The target is a bacterial RsbT co-antagonist protein RsbRD N-terminal domain-containing protein.

Target sequence: MNRITNSIITNKFVRLIEENHQEIIEHFMNDVLRNKKTVAYQKLDPHDLYEIGSRVYRELSKWVAKDLPKDEVKEYYKKLGKIRKHEGIPASQFFQALVLLKRHMWLFIRRQVENEITDYKQAMQVSDRVVLFFDRAAYYMLTGYEDDTIRKW

Starting minibinder: SGLTREQAVKQAVLFFMWLHMNKGMPTDFSLNADEDDVVDFAADLIERPPTPEDFRFSKDEIREALRLFREALR

All structures and binding outcomes here are computed predictions, and none comes from a measurement.

The first step combines Glu6Gln, Leu14Lys and Met17Phe in the binder's first helix, and predicted binding is far weaker. In the parent sequence, Glu6 only grazes the target, Leu14 rests against target Arg110 and Val113, and Met17 lies among target Trp106, Ile109, Ala123, Met124 and Ser127. The variant has no reliable placement, and the loss cannot be assigned to any one change.

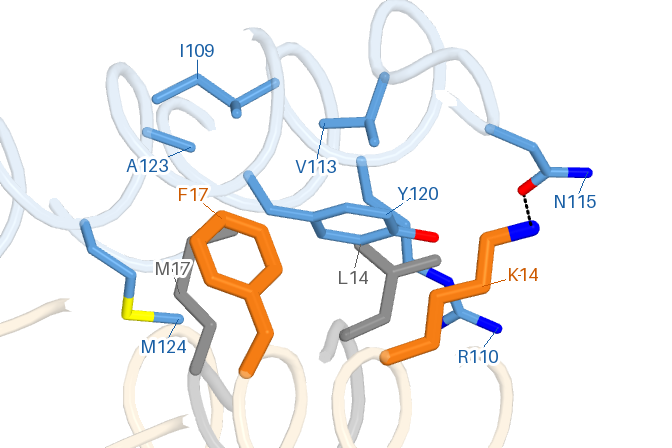
Met17Phe and Leu14Lys near target Ile109, Arg110, Val113 and Met124, with old side chains gray, new ones orange and target residues blue. In every panel, a dashed line is a polar contact in that particular model; a bond that most other predictions lack is treated as absent in the text.

Ala72Pro, in the binder's fourth helix, scores far below the parent sequence. Alanine only brushes target Ile117 and Tyr120, yet with proline no convincing complex forms. Proline lacks the backbone hydrogen that a helix needs, so it probably distorts the binder itself.

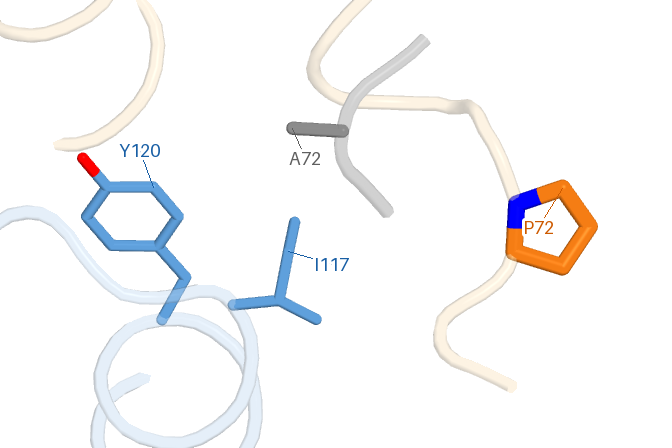
Ala72Pro overlaid on the parent's pose, beside target Ile117 and Tyr120.

Val13Tyr, in the first helix, is expected to hurt. Valine sits against target Tyr120. Tyrosine keeps that contact, reaches target Ala123 and hydrogen bonds to the target backbone at Tyr120 and Met124. However, binder Lys10 loses its packing against target Val113 and Tyr120, and binder Met17 leaves target Met124. The large ring seems to make its contacts at its neighbours' expense.

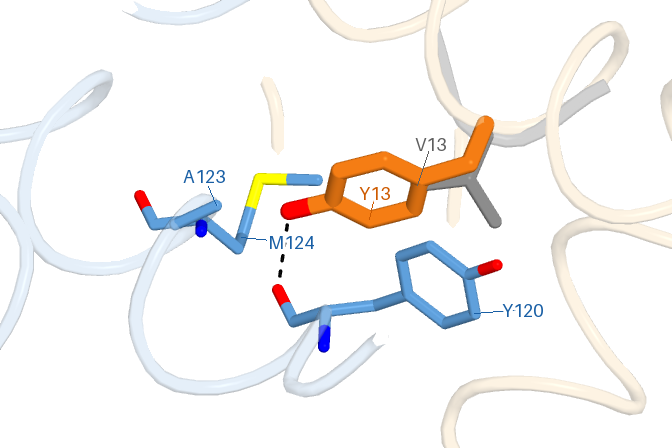
Val13Tyr with target Tyr120, Ala123 and Met124.

Leu73Asp, in the fourth helix, gives a predicted loss. Leucine covers target Tyr120 and Met124, whereas aspartate makes only a backbone hydrogen bond with target Lys121. Binder Glu6 picks up target Ile117, but binder Met17, His20 and Thr27 each lose some packing. A short, charged side chain probably suits this nonpolar patch poorly.

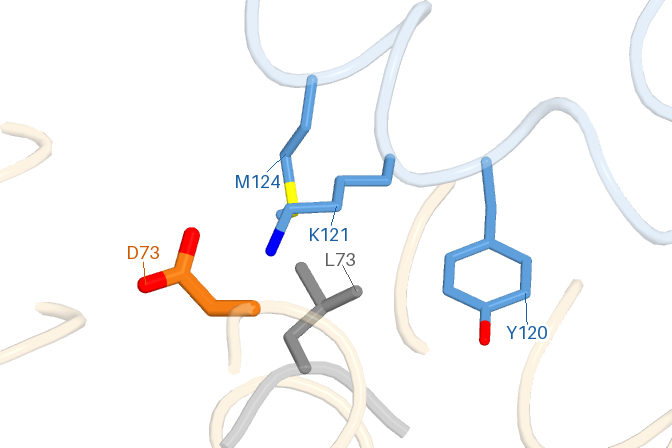
Leu73Asp beside target Tyr120, Lys121 and Met124.

Val13Thr leaves predicted binding about the same. Threonine has valine's branched shape and likewise leans on target Tyr120, while binder Lys10 gains a contact with target Glu114. The position appears to tolerate a hydroxyl when size is preserved. The parent sequence keeps valine.

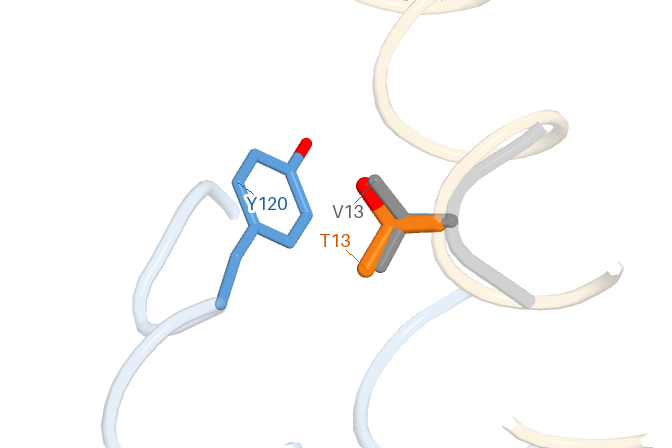
Val13Thr next to target Tyr120.

With Met17Asn, predicted binding is much weaker. Methionine spans the middle of the site, from target Trp106 and Ile109 across to Ala123, Met124 and Ser127, and the asparagine variant cannot be placed with confidence. A short polar amide is likely unable to fill this largely hydrophobic space.

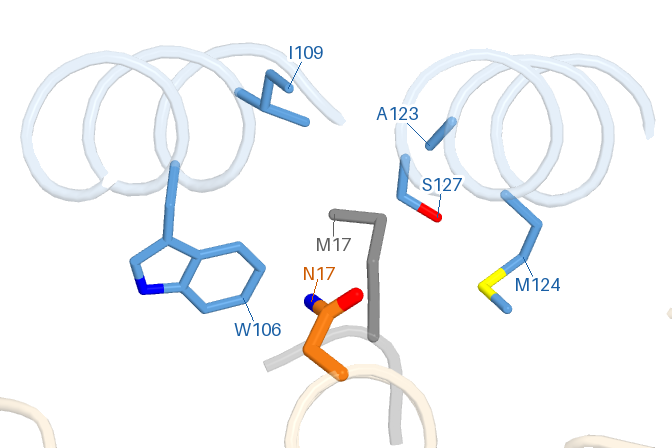
Met17Asn overlaid on the parent's pose, among target Trp106, Ile109, Ala123, Met124 and Ser127.

Met17Tyr scores below the parent sequence. Tyrosine retains target Ala123 and Met124 and hydrogen bonds to the backbone of target Tyr120, but gives up methionine's contacts with Trp106, Ile109 and Ser127. Binder Lys10 also stops packing against target Val113. A rigid ring apparently cannot follow both sides of the site as a flexible chain does.

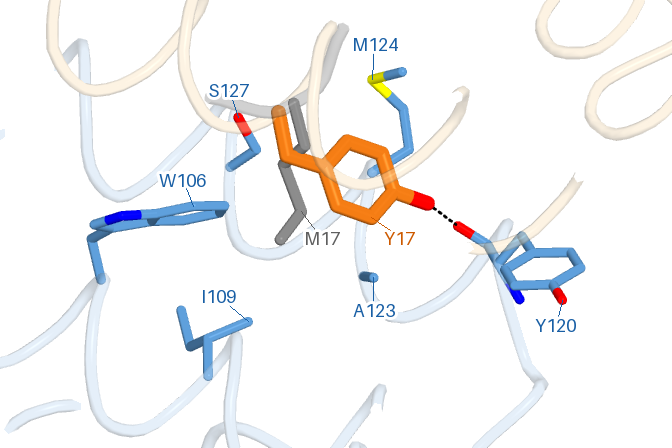
Met17Tyr among target Trp106, Ile109, Tyr120, Ala123 and Met124.

Leu14Arg brings a large predicted loss. Leucine lies against target Arg110 and Val113, and no dependable binding arrangement emerges with arginine. Putting a positive charge beside target Arg110 while removing a compact hydrophobic group is a plausible cause. Lysine may have posed the same problem in the first step.

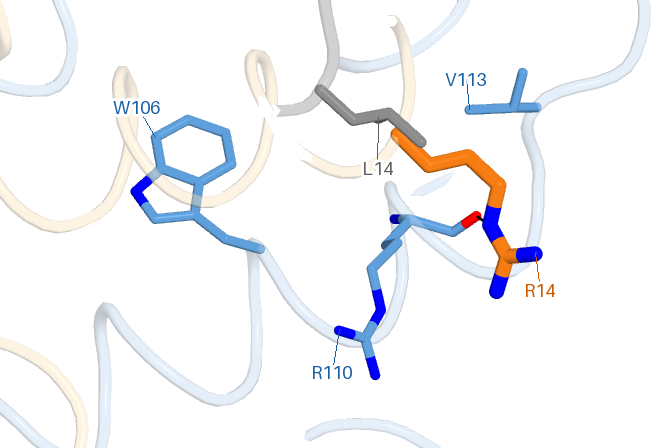
Leu14Arg with target Trp106, Arg110 and Val113.

Asn22Val, in the first helix, is expected to hurt. Asparagine lightly touches target Arg103 and Trp106, while valine has no lasting contact. Binder Met17 and His20 both lose target Ser127, and His20 also loses target Val131. Valine's branching is unfavourable in helices and may shift this stretch of the binder.

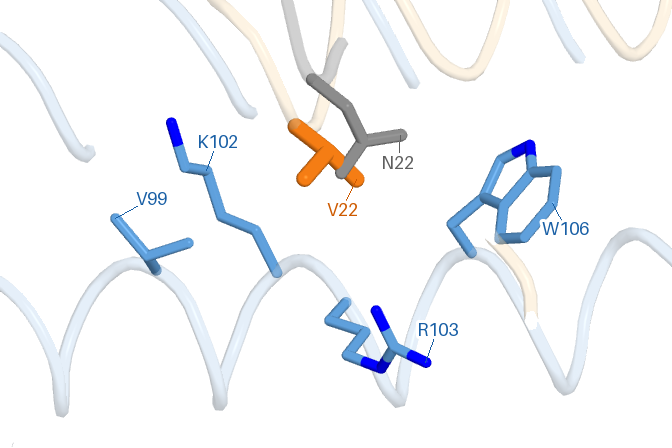
Asn22Val near target Val99, Lys102, Arg103 and Trp106.

Phe55Met, in a binder loop, makes predicted binding far weaker. Phenylalanine meets the ring of target Trp106, and with methionine the binder's position becomes uncertain. Both side chains are hydrophobic, which suggests that the flat aromatic shape matters, either for this contact or for holding the loop.

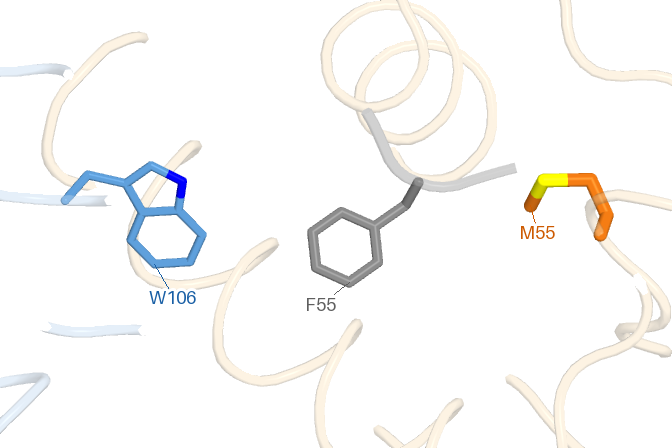
Phe55Met overlaid on the parent's pose, beside target Trp106.

Glu6Phe scores far below the parent sequence. Glutamate sits at the interface's edge, skimming target Asn115 and Tyr120, and the variant yields no trustworthy complex. Such slight contacts do not explain a loss of this size.

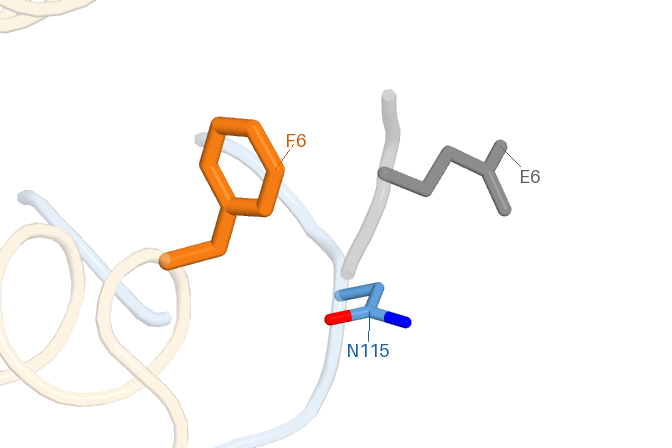
Glu6Phe overlaid on the parent's pose, near target Asn115.

Met21Tyr, in the first helix, is expected to hurt greatly. Methionine fits against target Trp106, Ser127 and Val131 and makes a backbone hydrogen bond with target Lys102. The tyrosine variant finds no clear seat on the target, perhaps because the ring is too wide and stiff for this space.

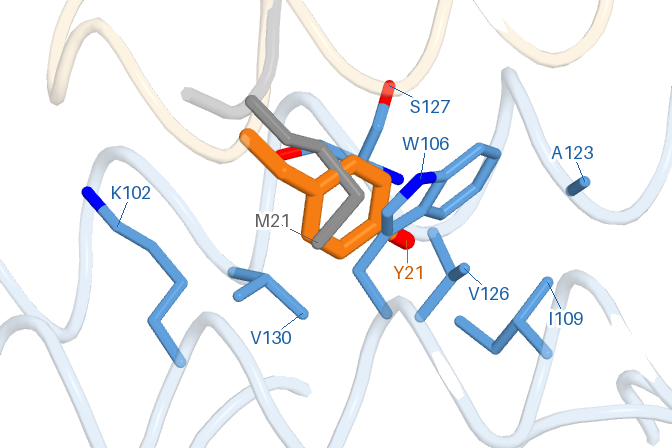
Met21Tyr among target Lys102, Trp106, Ile109, Ser127 and Val130.

For Met17Trp, predicted binding is weaker. Tryptophan keeps target Trp106, Ile109, Ala123 and Met124 and reaches target Phe13, but drops Ser127. Binder Arg74 gains a backbone hydrogen bond with target Lys121, while binder His20 loses packing with target Asp128 and Val131, and binder Met21 with target Ser127. As with tyrosine here, extra bulk seems to unsettle nearby contacts.

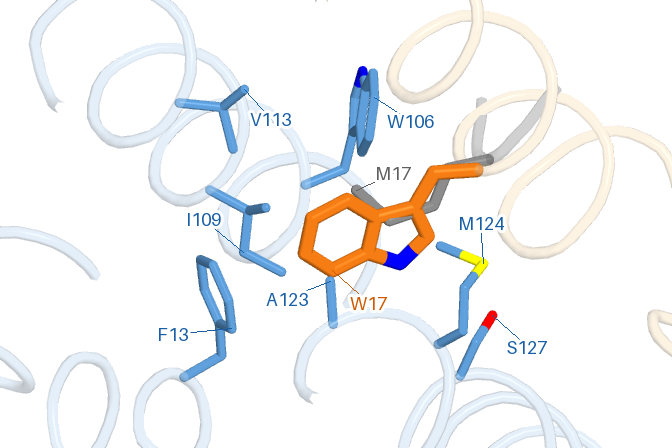
Met17Trp among target Phe13, Trp106, Ile109, Ala123 and Met124.

The next step combines Trp18Tyr, Asp28Glu and Ile46Val, in the first, second and third helices respectively, and gives a predicted gain. Tyrosine lies against target Trp106 as tryptophan did, and the other two positions have no persistent target contact before or after. Binder Leu14 gains target Glu114, while binder Lys10 loses its hydrogen bond to the backbone of target Val113. No single change can be credited, and all three enter the parent sequence.

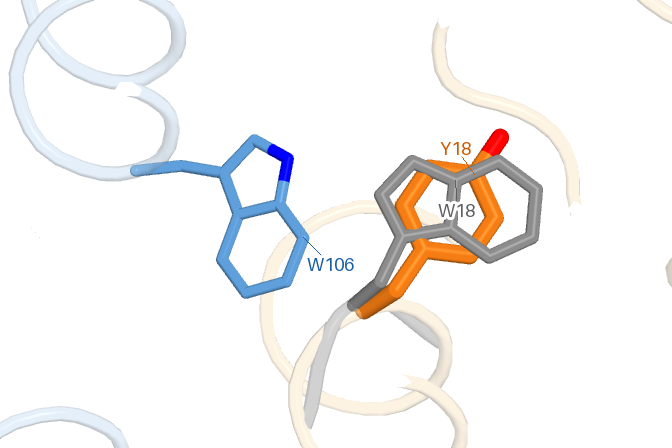
Trp18Tyr beside target Trp106.

Gln11Arg, in the first helix, scores above this new parent sequence. Glutamine only grazes target Glu114, and arginine holds no steady contact, so the effect looks indirect. Salt bridges appear between binder Lys10 and target Glu116 and between binder Asp54 and target Arg110, and binder Thr27 settles against target Asp128. In exchange, binder Glu53 loses its salt bridge with target Arg103, and binder Leu14 and Ala72 lose target Glu114 and Tyr120 respectively. The added charge may favor this different pairing. Arg11 is carried forward.

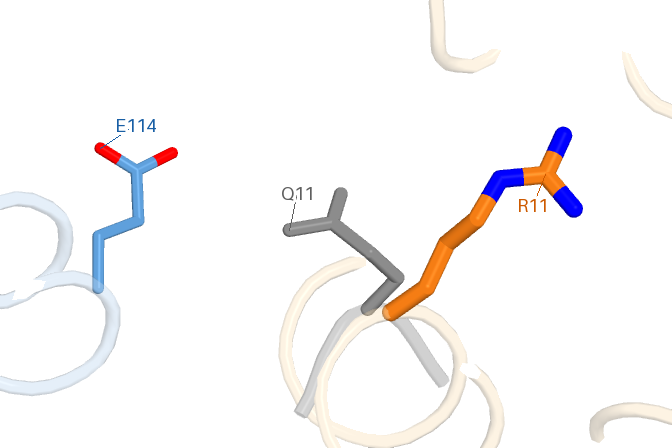
Gln11Arg near target Glu114.

Lys10Arg, one position earlier in the helix, scores about level with the parent sequence. Arginine still touches target Val113 but lacks lysine's salt bridge with target Glu116. Binder Leu14 regains target Glu114, and binder His20 trades target Ser127, Val131 and a hydrogen bond to Asp128 for Met124. These shifts may offset one another, and lysine stays.

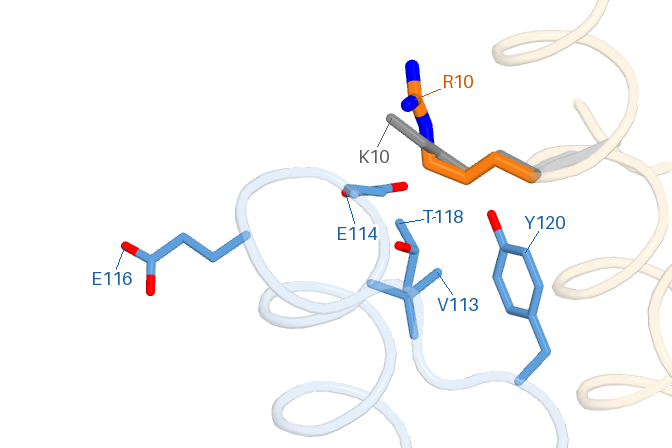
Lys10Arg with target Val113, Glu114, Glu116 and Tyr120.

Leu73Ala gives a predicted loss. Leucine now contacts target Tyr120, Lys121 and Met124, of which alanine reaches only Met124. Binder Met17 loses target Met124, and binder His20 loses target Ser127 and its hydrogen bond to Asp128. Together with the aspartate result, this suggests that the position needs both length and hydrophobic character.

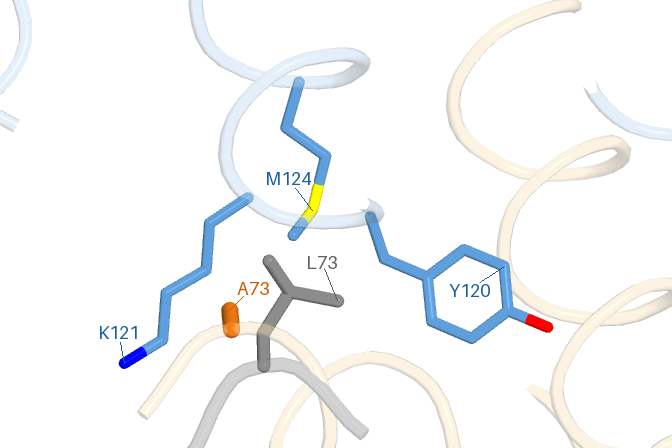
Leu73Ala beside target Tyr120, Lys121 and Met124.

Ala33Gly, in a binder loop, is expected to help. Neither residue has a stable contact with the target, so contacts do not explain the gain. Glycine permits backbone angles that alanine disfavors and might ease the loop. The change is kept.

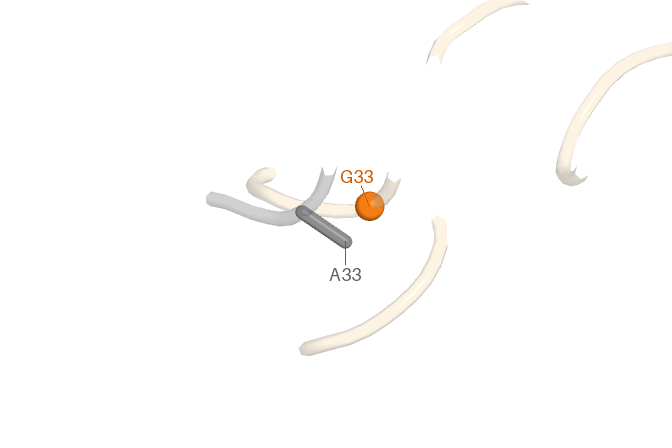
Ala33Gly, with no target residue close enough to be drawn.

The best design carries Gln11Arg, Trp18Tyr, Asp28Glu, Ala33Gly and Ile46Val. Its predicted binding is far stronger than that of the starting design, and its interface is modelled with confidence.

Final sequence: SGLTREQAVKRAVLFFMYLHMNKGMPTEFSLNGDEDDVVDFAADLVERPPTPEDFRFSKDEIREALRLFREALR

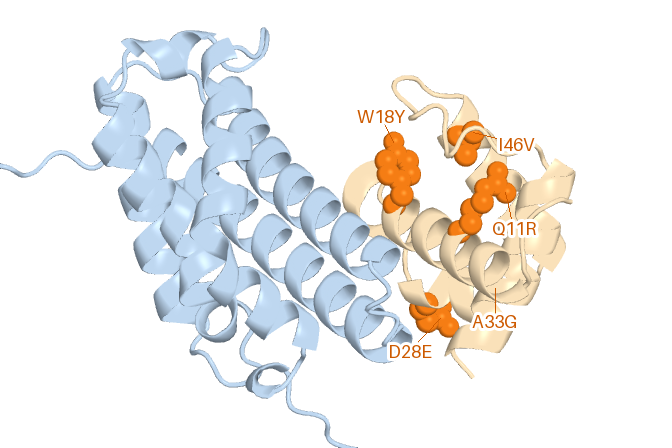
The whole final complex, with the target pale blue, the binder pale orange and side chains that differ from the start as orange spheres.

The predictions favor a binder whose first helix lays closely fitting hydrophobic side chains across target Trp106, Ile109, Val113, Tyr120, Ala123 and Met124. On the binder, that means a small branched residue at 13, leucine at 14 and flexible methionines at 17 and 21. Aromatic binder residues at 18 and 55 meet target Trp106, while binder Leu73 covers target Tyr120, Lys121 and Met124. Around this core, binder Lys10, Asp54 and Thr27 make polar links to target Glu116, Arg110 and Asp128 respectively, although arginine serves about as well at 10.

The predictions disfavor large rings at binder positions 13, 17 and 21, a short polar residue at 17, positive charge at 14, a shorter side chain at 73 and loss of the ring at 55. Peripheral binder positions also matter: Phe6, Val22 and Pro72 are expected to hurt, whereas Arg11 and Gly33 are expected to help without steadily touching the target.